Mutating a minibinder against a STAS/SEC14 domain-containing protein

The target is a STAS/SEC14 domain-containing protein from Clostridium, possibly just one domain of it.

Target sequence: MKIQKKNNMSNYSMEVIGNKAILSSKGMFSKEDAENYIKDFVTFTRSNNTSSLILVIENAELKTSFPDVKPFYEKMSELYINSNFKKKYMLMPESAIAGMQIKKLDEKFFKEIKMISNINEAI

Starting binder: SPRVTPEELDELLGYVADFRASVGRSVAARRRAFLRAFDAFEALVDKHPHLRLESVARVLEIFDDALSSIGRPRLLRRRIEELARAIRQHIAEQ

Modelled complex:
């Protein structure tokens, strides 16, 4: 199963490749994009045997988001934390502001999700 | 929402000027001034949903460049000056 949504400012996908669930996010998310991402994440996790999959959140090309997206960072963090994946990894975005926003997440996020610099570290 | 007023624009540019002034101070002071300017810009965008997405995105990219440059005072000054120009060019009169 592959979910893909793209517009002129953002592009995200959710796909199982081998034993990994690859969640790719690029560009600037609007509020609508963030809402769609959350709905699609819920659908994706319900459609797959997540306990057998390694979660890889591939945010390298994620830019900062429009301001009305801020409330969605905590909601998405909770969904990632509470998901039933075997292991959980995130690639840190190159955007300084997006990185700053992720670093503000609760300590629980960083205990549950391991930050990596290369997708090959997701083992 | 009504268009961005001259008073709102002046207030935002005041925070950007404070950020510019902070460059001669500690990195911590620069980060605090950055956050005040950034929060002011986000609040302005929230209040004015008619602003063109391309205009907002351009200003956000320059904020990003400025934060990336926070430890390099000469580069940071140039990024903050670029920020003020972009706000006047792309946000004023929308």
């Amino acid at each position: 199963m592959k979910i893909q949504k793209k517009n002129n400012m953002s592009n995200y996908s959710m796909e199982v490749i081998g034993n990994k669930a690859i969640l790719s996010s690029k560009g600037m998310f609007s509020k609508e994009d963030a809402e769609n991402y959350i709905k699609d994440f819920v659908t994706f996790t319900r459609s797959n045997n997540t306990s057998s999959l390694i979660l890889v959140i591939e945010n390298a090309e994620l830019k900062t988001s429009f301001p009305d997206v801020k409330p969605f960072y905590e909601k998405m963090s909770e969904l990632y934390i509470n998901s039933n994946f075997k292991k959980k990894y995130m690639l840190m975005p190159e955007s300084a502001i997006a990185g700053m926003q992720i670093k503000k997440l609760d300590e629980k996020f960083f205990k549950e999700i391991k930050m990596i610099s290369n997708i090959n570290e997701a083992i | 929402s009504p268009r961005v007023t001259p008073e709102e624009l002046d207030e935002l540019l005041g925070y950007v000027a404070d950020f510019r002034a902070s460059v001669g101070r500690s990195v911590a002071a620069r980060r605090r001034a950055f956050l005040r300017a950034f929060d002011a810009f986000e609040a302005l965008v929230d209040k004015h949903p008619h602003l063109r997405l391309e205009s907002v995105a351009r200003v956000l990219e320059i904020f990003d460049d400025a934060l990336s440059s926070i430890g390099r005072p000469r580069l940071l000054r140039r990024r903050i000056e670029e920020l003020a120009r972009a706000i006047r060019q792309h946000i004023a009169e929308q």

All the structures and outcomes here come from model predictions, and none is an experimental measurement.

Does L35D make the binder hold the target more tightly or more loosely than the starting design does? More tightly, the model predicts. L35, on the binder's second helix, rests against target M100, whereas the aspartate has no lasting partner. The contacts do not explain the gain, though they suggest this hydrophobic contact is dispensable. The variant becomes the template, the best design so far, on which the next trial builds.

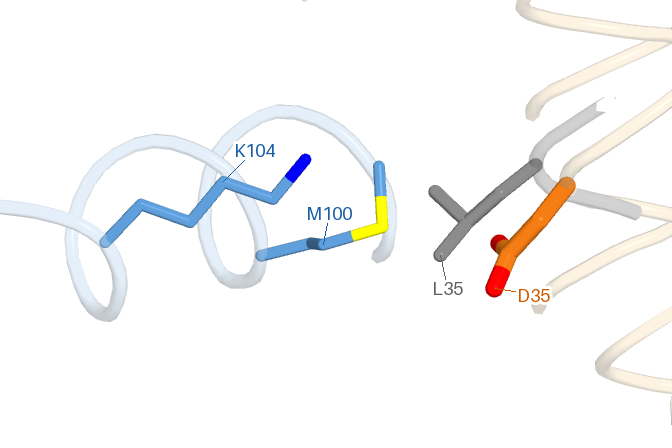
L35D near target M100 and K104, with the old side chain in gray, the new one in orange and target residues in blue. Only one of the repeated predictions is pictured each time, with dashes for its possible hydrogen bonds; some don't hold up in repeat predictions, and the text doesn't count them.

Is binding up, down or flat after E42Q? Down, in the prediction. E42, also on the second helix, lies against target P67 and forms a salt bridge with target K70. Glutamine keeps the proline contact but has no charge to pair with the lysine, which probably accounts for the loss. The template keeps E42.

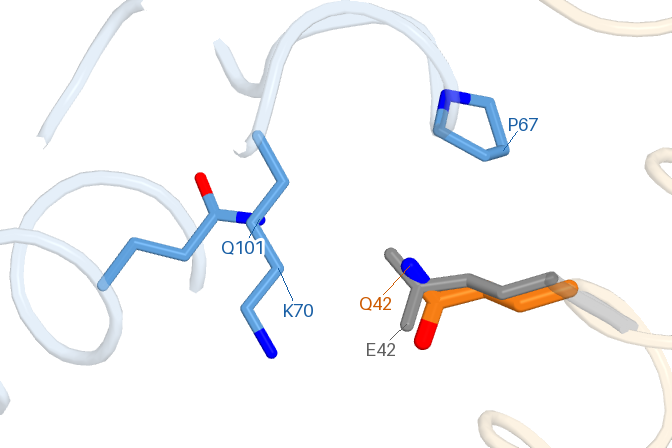
E42Q with target P67, K70 and Q101.

Does E54Q+D64H gain or lose affinity? It loses a great deal of predicted affinity, and the model cannot place the binder with confidence. Both positions are on the third helix. In the template, E54 touches target M9, while D64 hydrogen-bonds to target S95 and the backbone of A96 and I97. A bulky histidine seems unlikely to reproduce that network, but this trial cannot separate the mutations. Neither is kept.

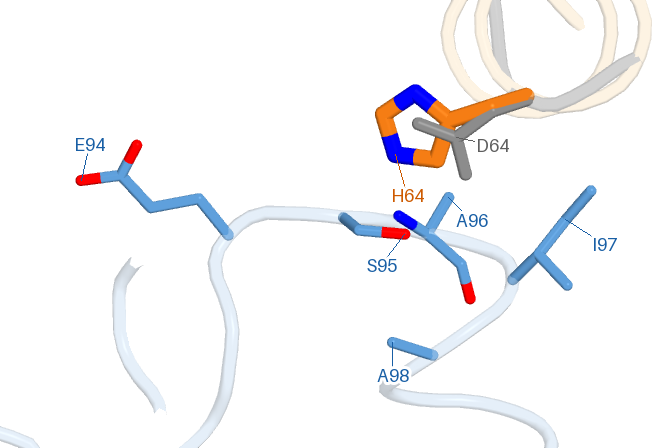
D64H, laid onto the earlier design's pose, with target E94, S95, A96, I97 and A98.

After E42Y+L53M, does the binder attach better than before? Yes, it is predicted to attach better. Tyrosine gives up the salt bridge but hydrogen-bonds to target T64, Q101 and the backbone of S65, and lies against F66, P67 and K70. Its ring and hydroxyl seem suited to this partly hydrophobic, partly polar surface. On the third helix, M53 touches target M9 and F66 as leucine did, while binder A57 and L60 lose contact with F66. The gain belongs to the pair, and both mutations enter the template.

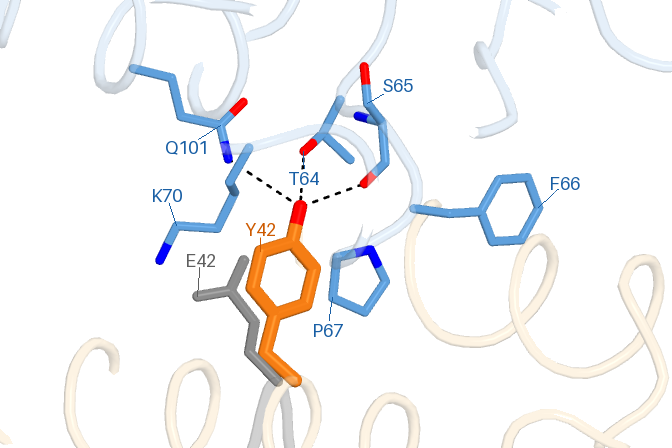
E42Y with target T64, S65, F66, P67, K70 and Q101.

Does E61D+R88E tighten or loosen the complex? Neither; the modelled binding is about the same. The shorter aspartate on the third helix preserves the salt bridge to target K63, and position 88, on the fourth helix, has no regular partner with either charge. The template stays as it is.

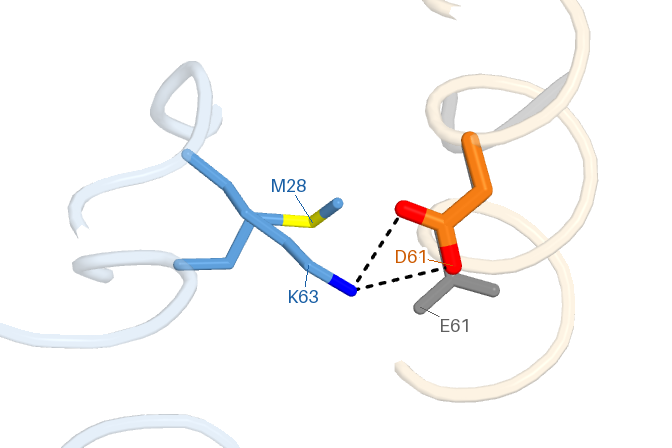
E61D with target M28 and K63.

Would M53G+L67H hurt the binder's grip? Yes, the predicted grip is far weaker. Glycine leaves target M9 and only grazes F66, and binder E54 and A57 also lose M9. Further along the third helix, L67 covers target A96 and I97, but the more polar histidine reaches only A96. Binder R52 picks up target F66 and a salt bridge to D68, which apparently cannot offset the hydrophobic packing lost at both sites. The pair is dropped.

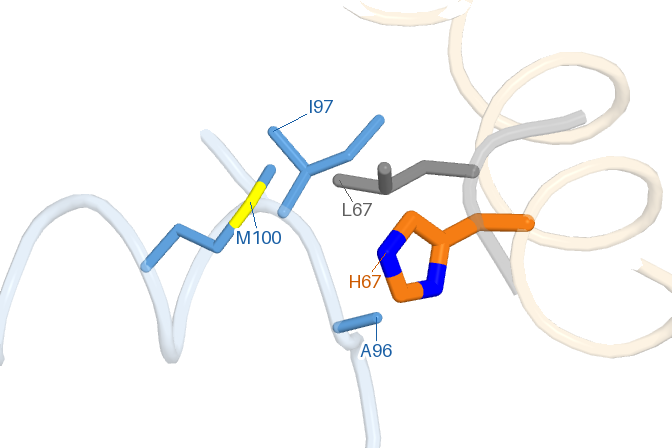
L67H with target A96, I97 and M100.

Does V56P+E61T bind more tightly or more loosely than the template? Much more loosely, by the model's estimate. Proline still touches target F66, as valine did, but it lacks the backbone hydrogen a helix needs and may distort the third helix. Consistent with that, binder M53 loses target M9 and F66, and E54 loses M9, although R52 gains F66. Threonine also gives up the salt bridge to target K63, so either mutation could contribute. Neither carries forward.

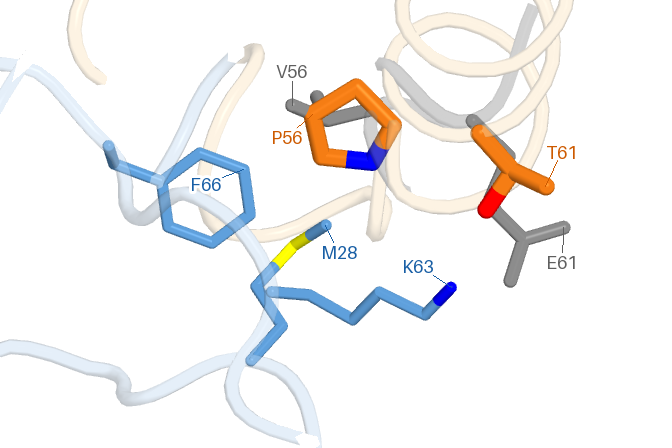
V56P+E61T with target M28, K63 and F66.

Up, down or flat after Y42Q? Sharply down, the model says. Glutamine touches target P67 and hydrogen-bonds to K70, but loses the bonds to T64, S65 and Q101 and the packing against F66. This single mutation shows that tyrosine is strongly favored over glutamine here, probably because it spans so much more of the surface. Y42 stays.

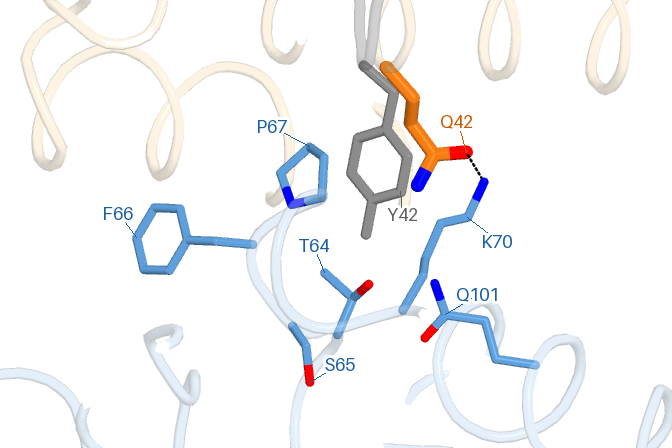
Y42Q with target T64, S65, F66, P67, K70 and Q101.

Is affinity gained or lost with M53F+V56L? The computed affinity falls a long way. Phenylalanine adds target M28 and S30 to the contacts with M9 and F66, L56 keeps F66, and binder L60 regains it. However, binder Y42 loses its hydrogen bond to target T64 and its contact with K70, and E54 leaves M9. The two larger side chains may shift how the binder sits, so extra contacts need not mean a better fit. The template is unchanged.

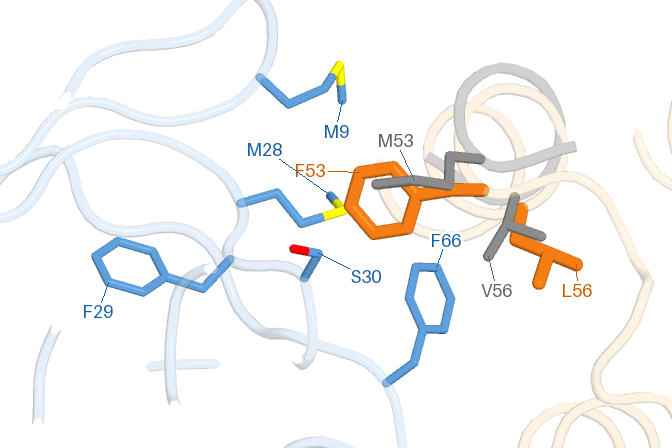
M53F+V56L with target M9, M28, F29, S30 and F66.

Does the binder attach better after D65S? No, it is expected to attach about as before. Although position 65 is next to binder D64, neither aspartate nor serine there engages the target consistently. The template keeps D65.

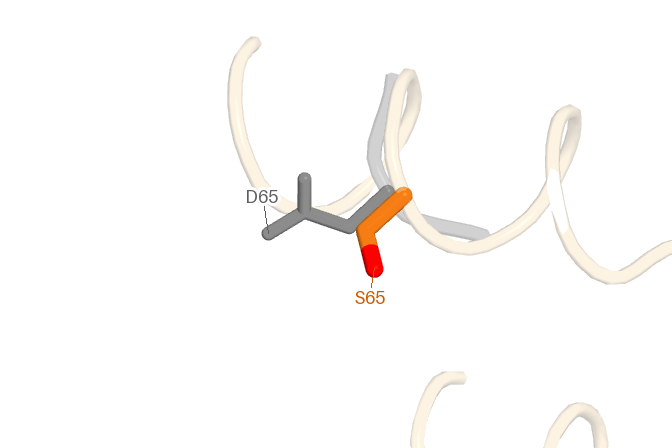
D65S, with no target residue close enough to be drawn.

In the model, does E54M+A57L tighten or loosen the complex? It loosens it greatly. Methionine only brushes target M9, which E54 rests against, while L57 meets target M9 and M28 just as alanine did. Leucine may be too large for that space on the third helix, but the contacts do not settle the cause. Both mutations are set aside.

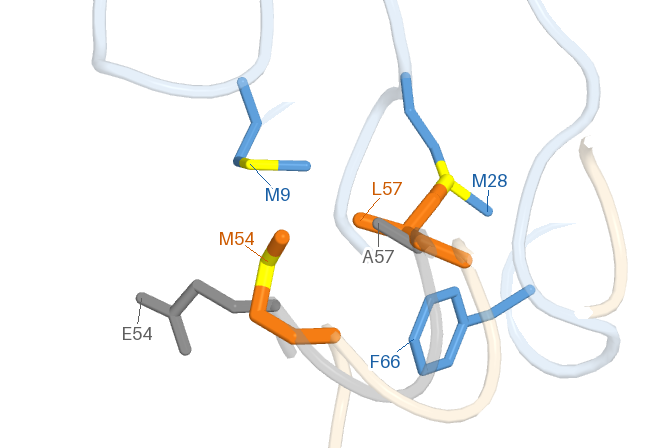
E54M+A57L with target M9, M28 and F66.

Would E81R weaken the grip? No, predicted binding holds steady. This fourth-helix position has no lasting contact before or after the charge reversal. Binder A57 loses touch with target M9, at no evident cost. The mutation is not adopted.

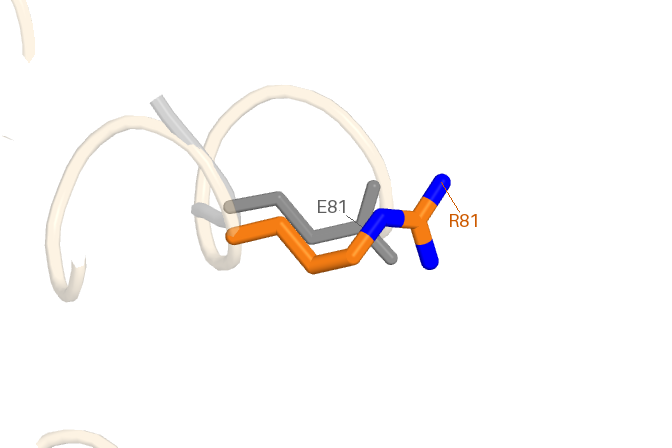
E81R, with no target residue near enough to be shown.

Does D64M bind more tightly or more loosely? Far more loosely in the model, which finds no reliable placement for the binder. Methionine cannot stand in for a carboxylate that hydrogen-bonds to target S95 and the backbone of A96 and I97, at the start of a target helix. Backbone NH groups at a helix start lack partners within the helix, so an aspartate capping them is a plausible anchor. That would also fit the earlier result with histidine. D64 stays.

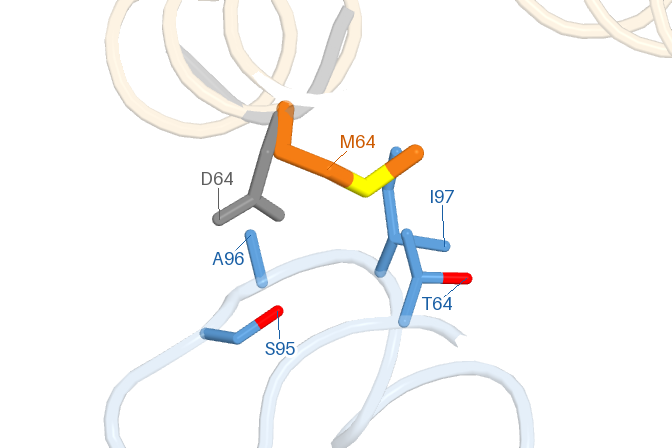
D64M, laid onto the earlier design's pose, with target T64, S95, A96 and I97.

Is binding up, down or flat with E54Q+E61Q? Flat, as predicted by the model. Q54 no longer holds target M9, and Q61 replaces the salt bridge to target K63 with a hydrogen bond. Neither charge appears essential, which points to D64H as the likelier cause of the loss with E54Q+D64H. The template keeps both glutamates.

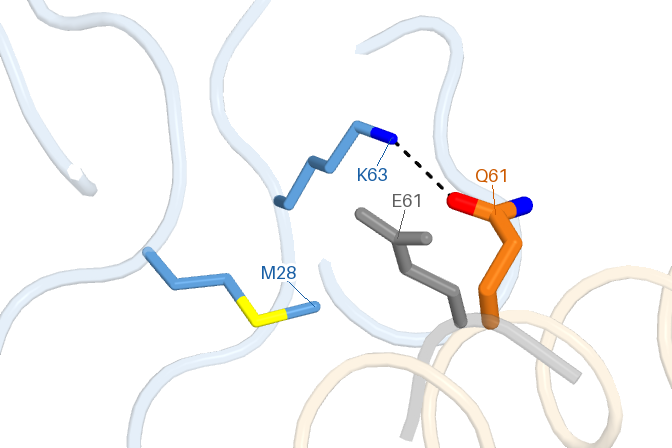
E61Q with target M28 and K63.

Does R31I+F34L gain or lose affinity? It suffers a large predicted loss. On the second helix, R31 only skims target M100, and isoleucine makes no regular contact. F34 presses against target I97, which the smaller leucine scarcely reaches, and binder E54 and A57 also lose target M9. Poorer cover of I97 is a reasonable explanation, though F34L is not tested alone. Neither mutation is retained.

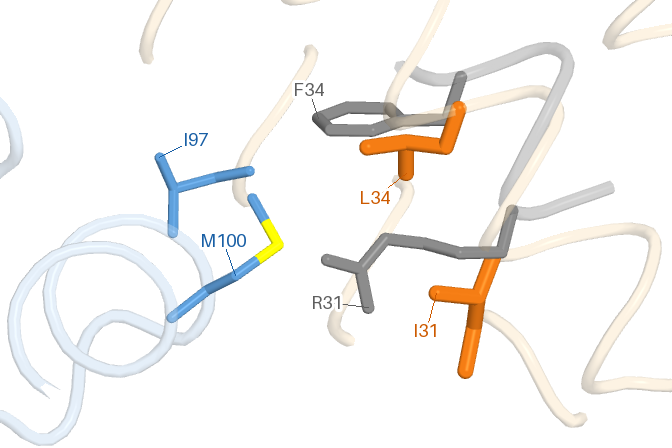
R31I+F34L with target I97 and M100.

Does the binder attach better with V45L+D46E? Yes, the model has it attaching better. Both second-helix side chains grow by one carbon. L45 reaches target F66 as well as P67, and E46 settles against P67, whereas aspartate only skirted P67 and D68. Binder M53 trades target F66 for M28 and S30, and Y42 now rests against T64 instead of hydrogen-bonding to it, while losing K70. Fuller cover of target F66 and P67 probably helps, and the two mutations join the template together.

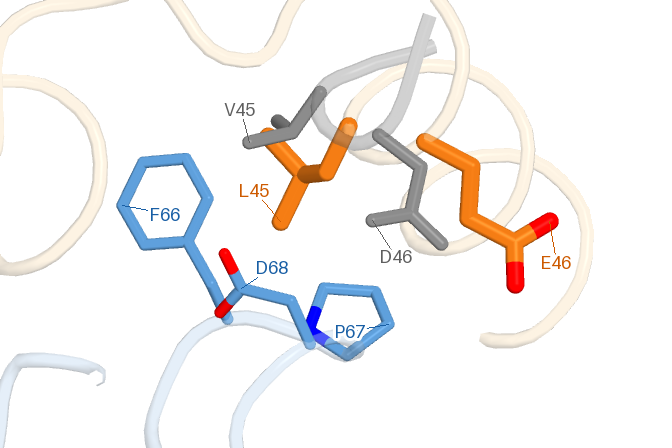
V45L+D46E with target F66, P67 and D68.

Does M53R+R88E tighten or loosen the complex? It loosens the modelled complex. Arginine keeps target M9 but exchanges M28 and S30 for F66, and binder V56 also loses M28. Binder Y42 recovers its bond to target T64 and its contact with K70, and R31 gains M100, evidently without making up the difference. Since E88 makes no steady contact and seemed harmless earlier, the likelier cause is a charge placed among hydrophobic target residues. The pair is not kept.

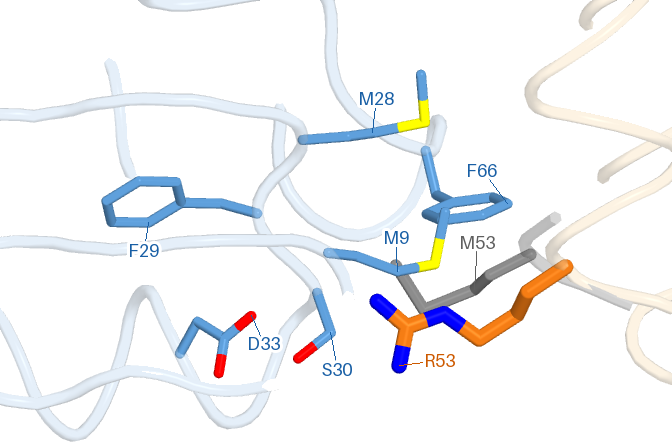
M53R with target M9, M28, F29, S30, D33 and F66.

The best design overall carries L35D+E42Y+V45L+D46E+L53M. It is predicted to bind far better than the starting design, with a confidently modelled interface.

Final binder: SPRVTPEELDELLGYVADFRASVGRSVAARRRAFDRAFDAFYALLEKHPHLRMESVARVLEIFDDALSSIGRPRLLRRRIEELARAIRQHIAEQ

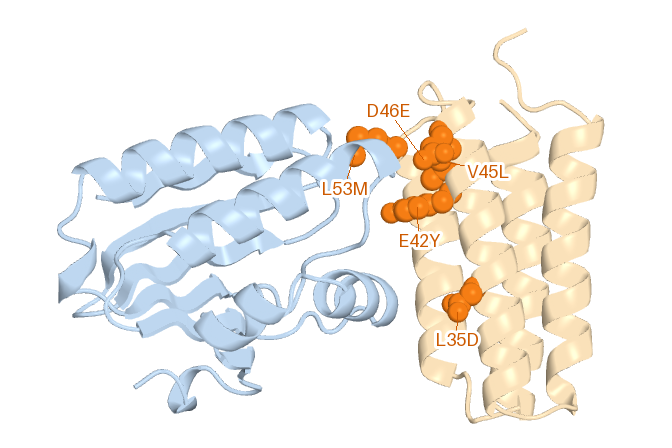
The whole final complex, with the target in pale blue, the binder in pale orange and the side chains that differ from the start as orange spheres.

The predictions favor a binder that grips two patches of this target. At the first, they favor an aspartate at binder position 64 to bond with target S95 and the backbone of A96 and I97. Around it, hydrophobic binder residues F34, F38 and L67 cover target A96, I97 and M100.

At the second, they favor a tyrosine at binder position 42, lying on target T64 and P67 and bonding to S65 and Q101, with binder L45 and E46 together extending the cover of target F66 and P67. A flexible, uncharged methionine at binder position 53 suits target M9, M28 and S30, supported by binder V56 against target M28 and F66 and binder L60 against target T64.

The predictions argue against replacing binder D64 or putting glutamine at 42. Less certainly, because these mutations came in pairs, they discourage glycine, phenylalanine or arginine at 53, proline at 56, extra bulk at 56 or 57, a smaller side chain at 34 and histidine at 67. The charges at binder positions 54, 61, 65, 81 and 88 appear to matter little.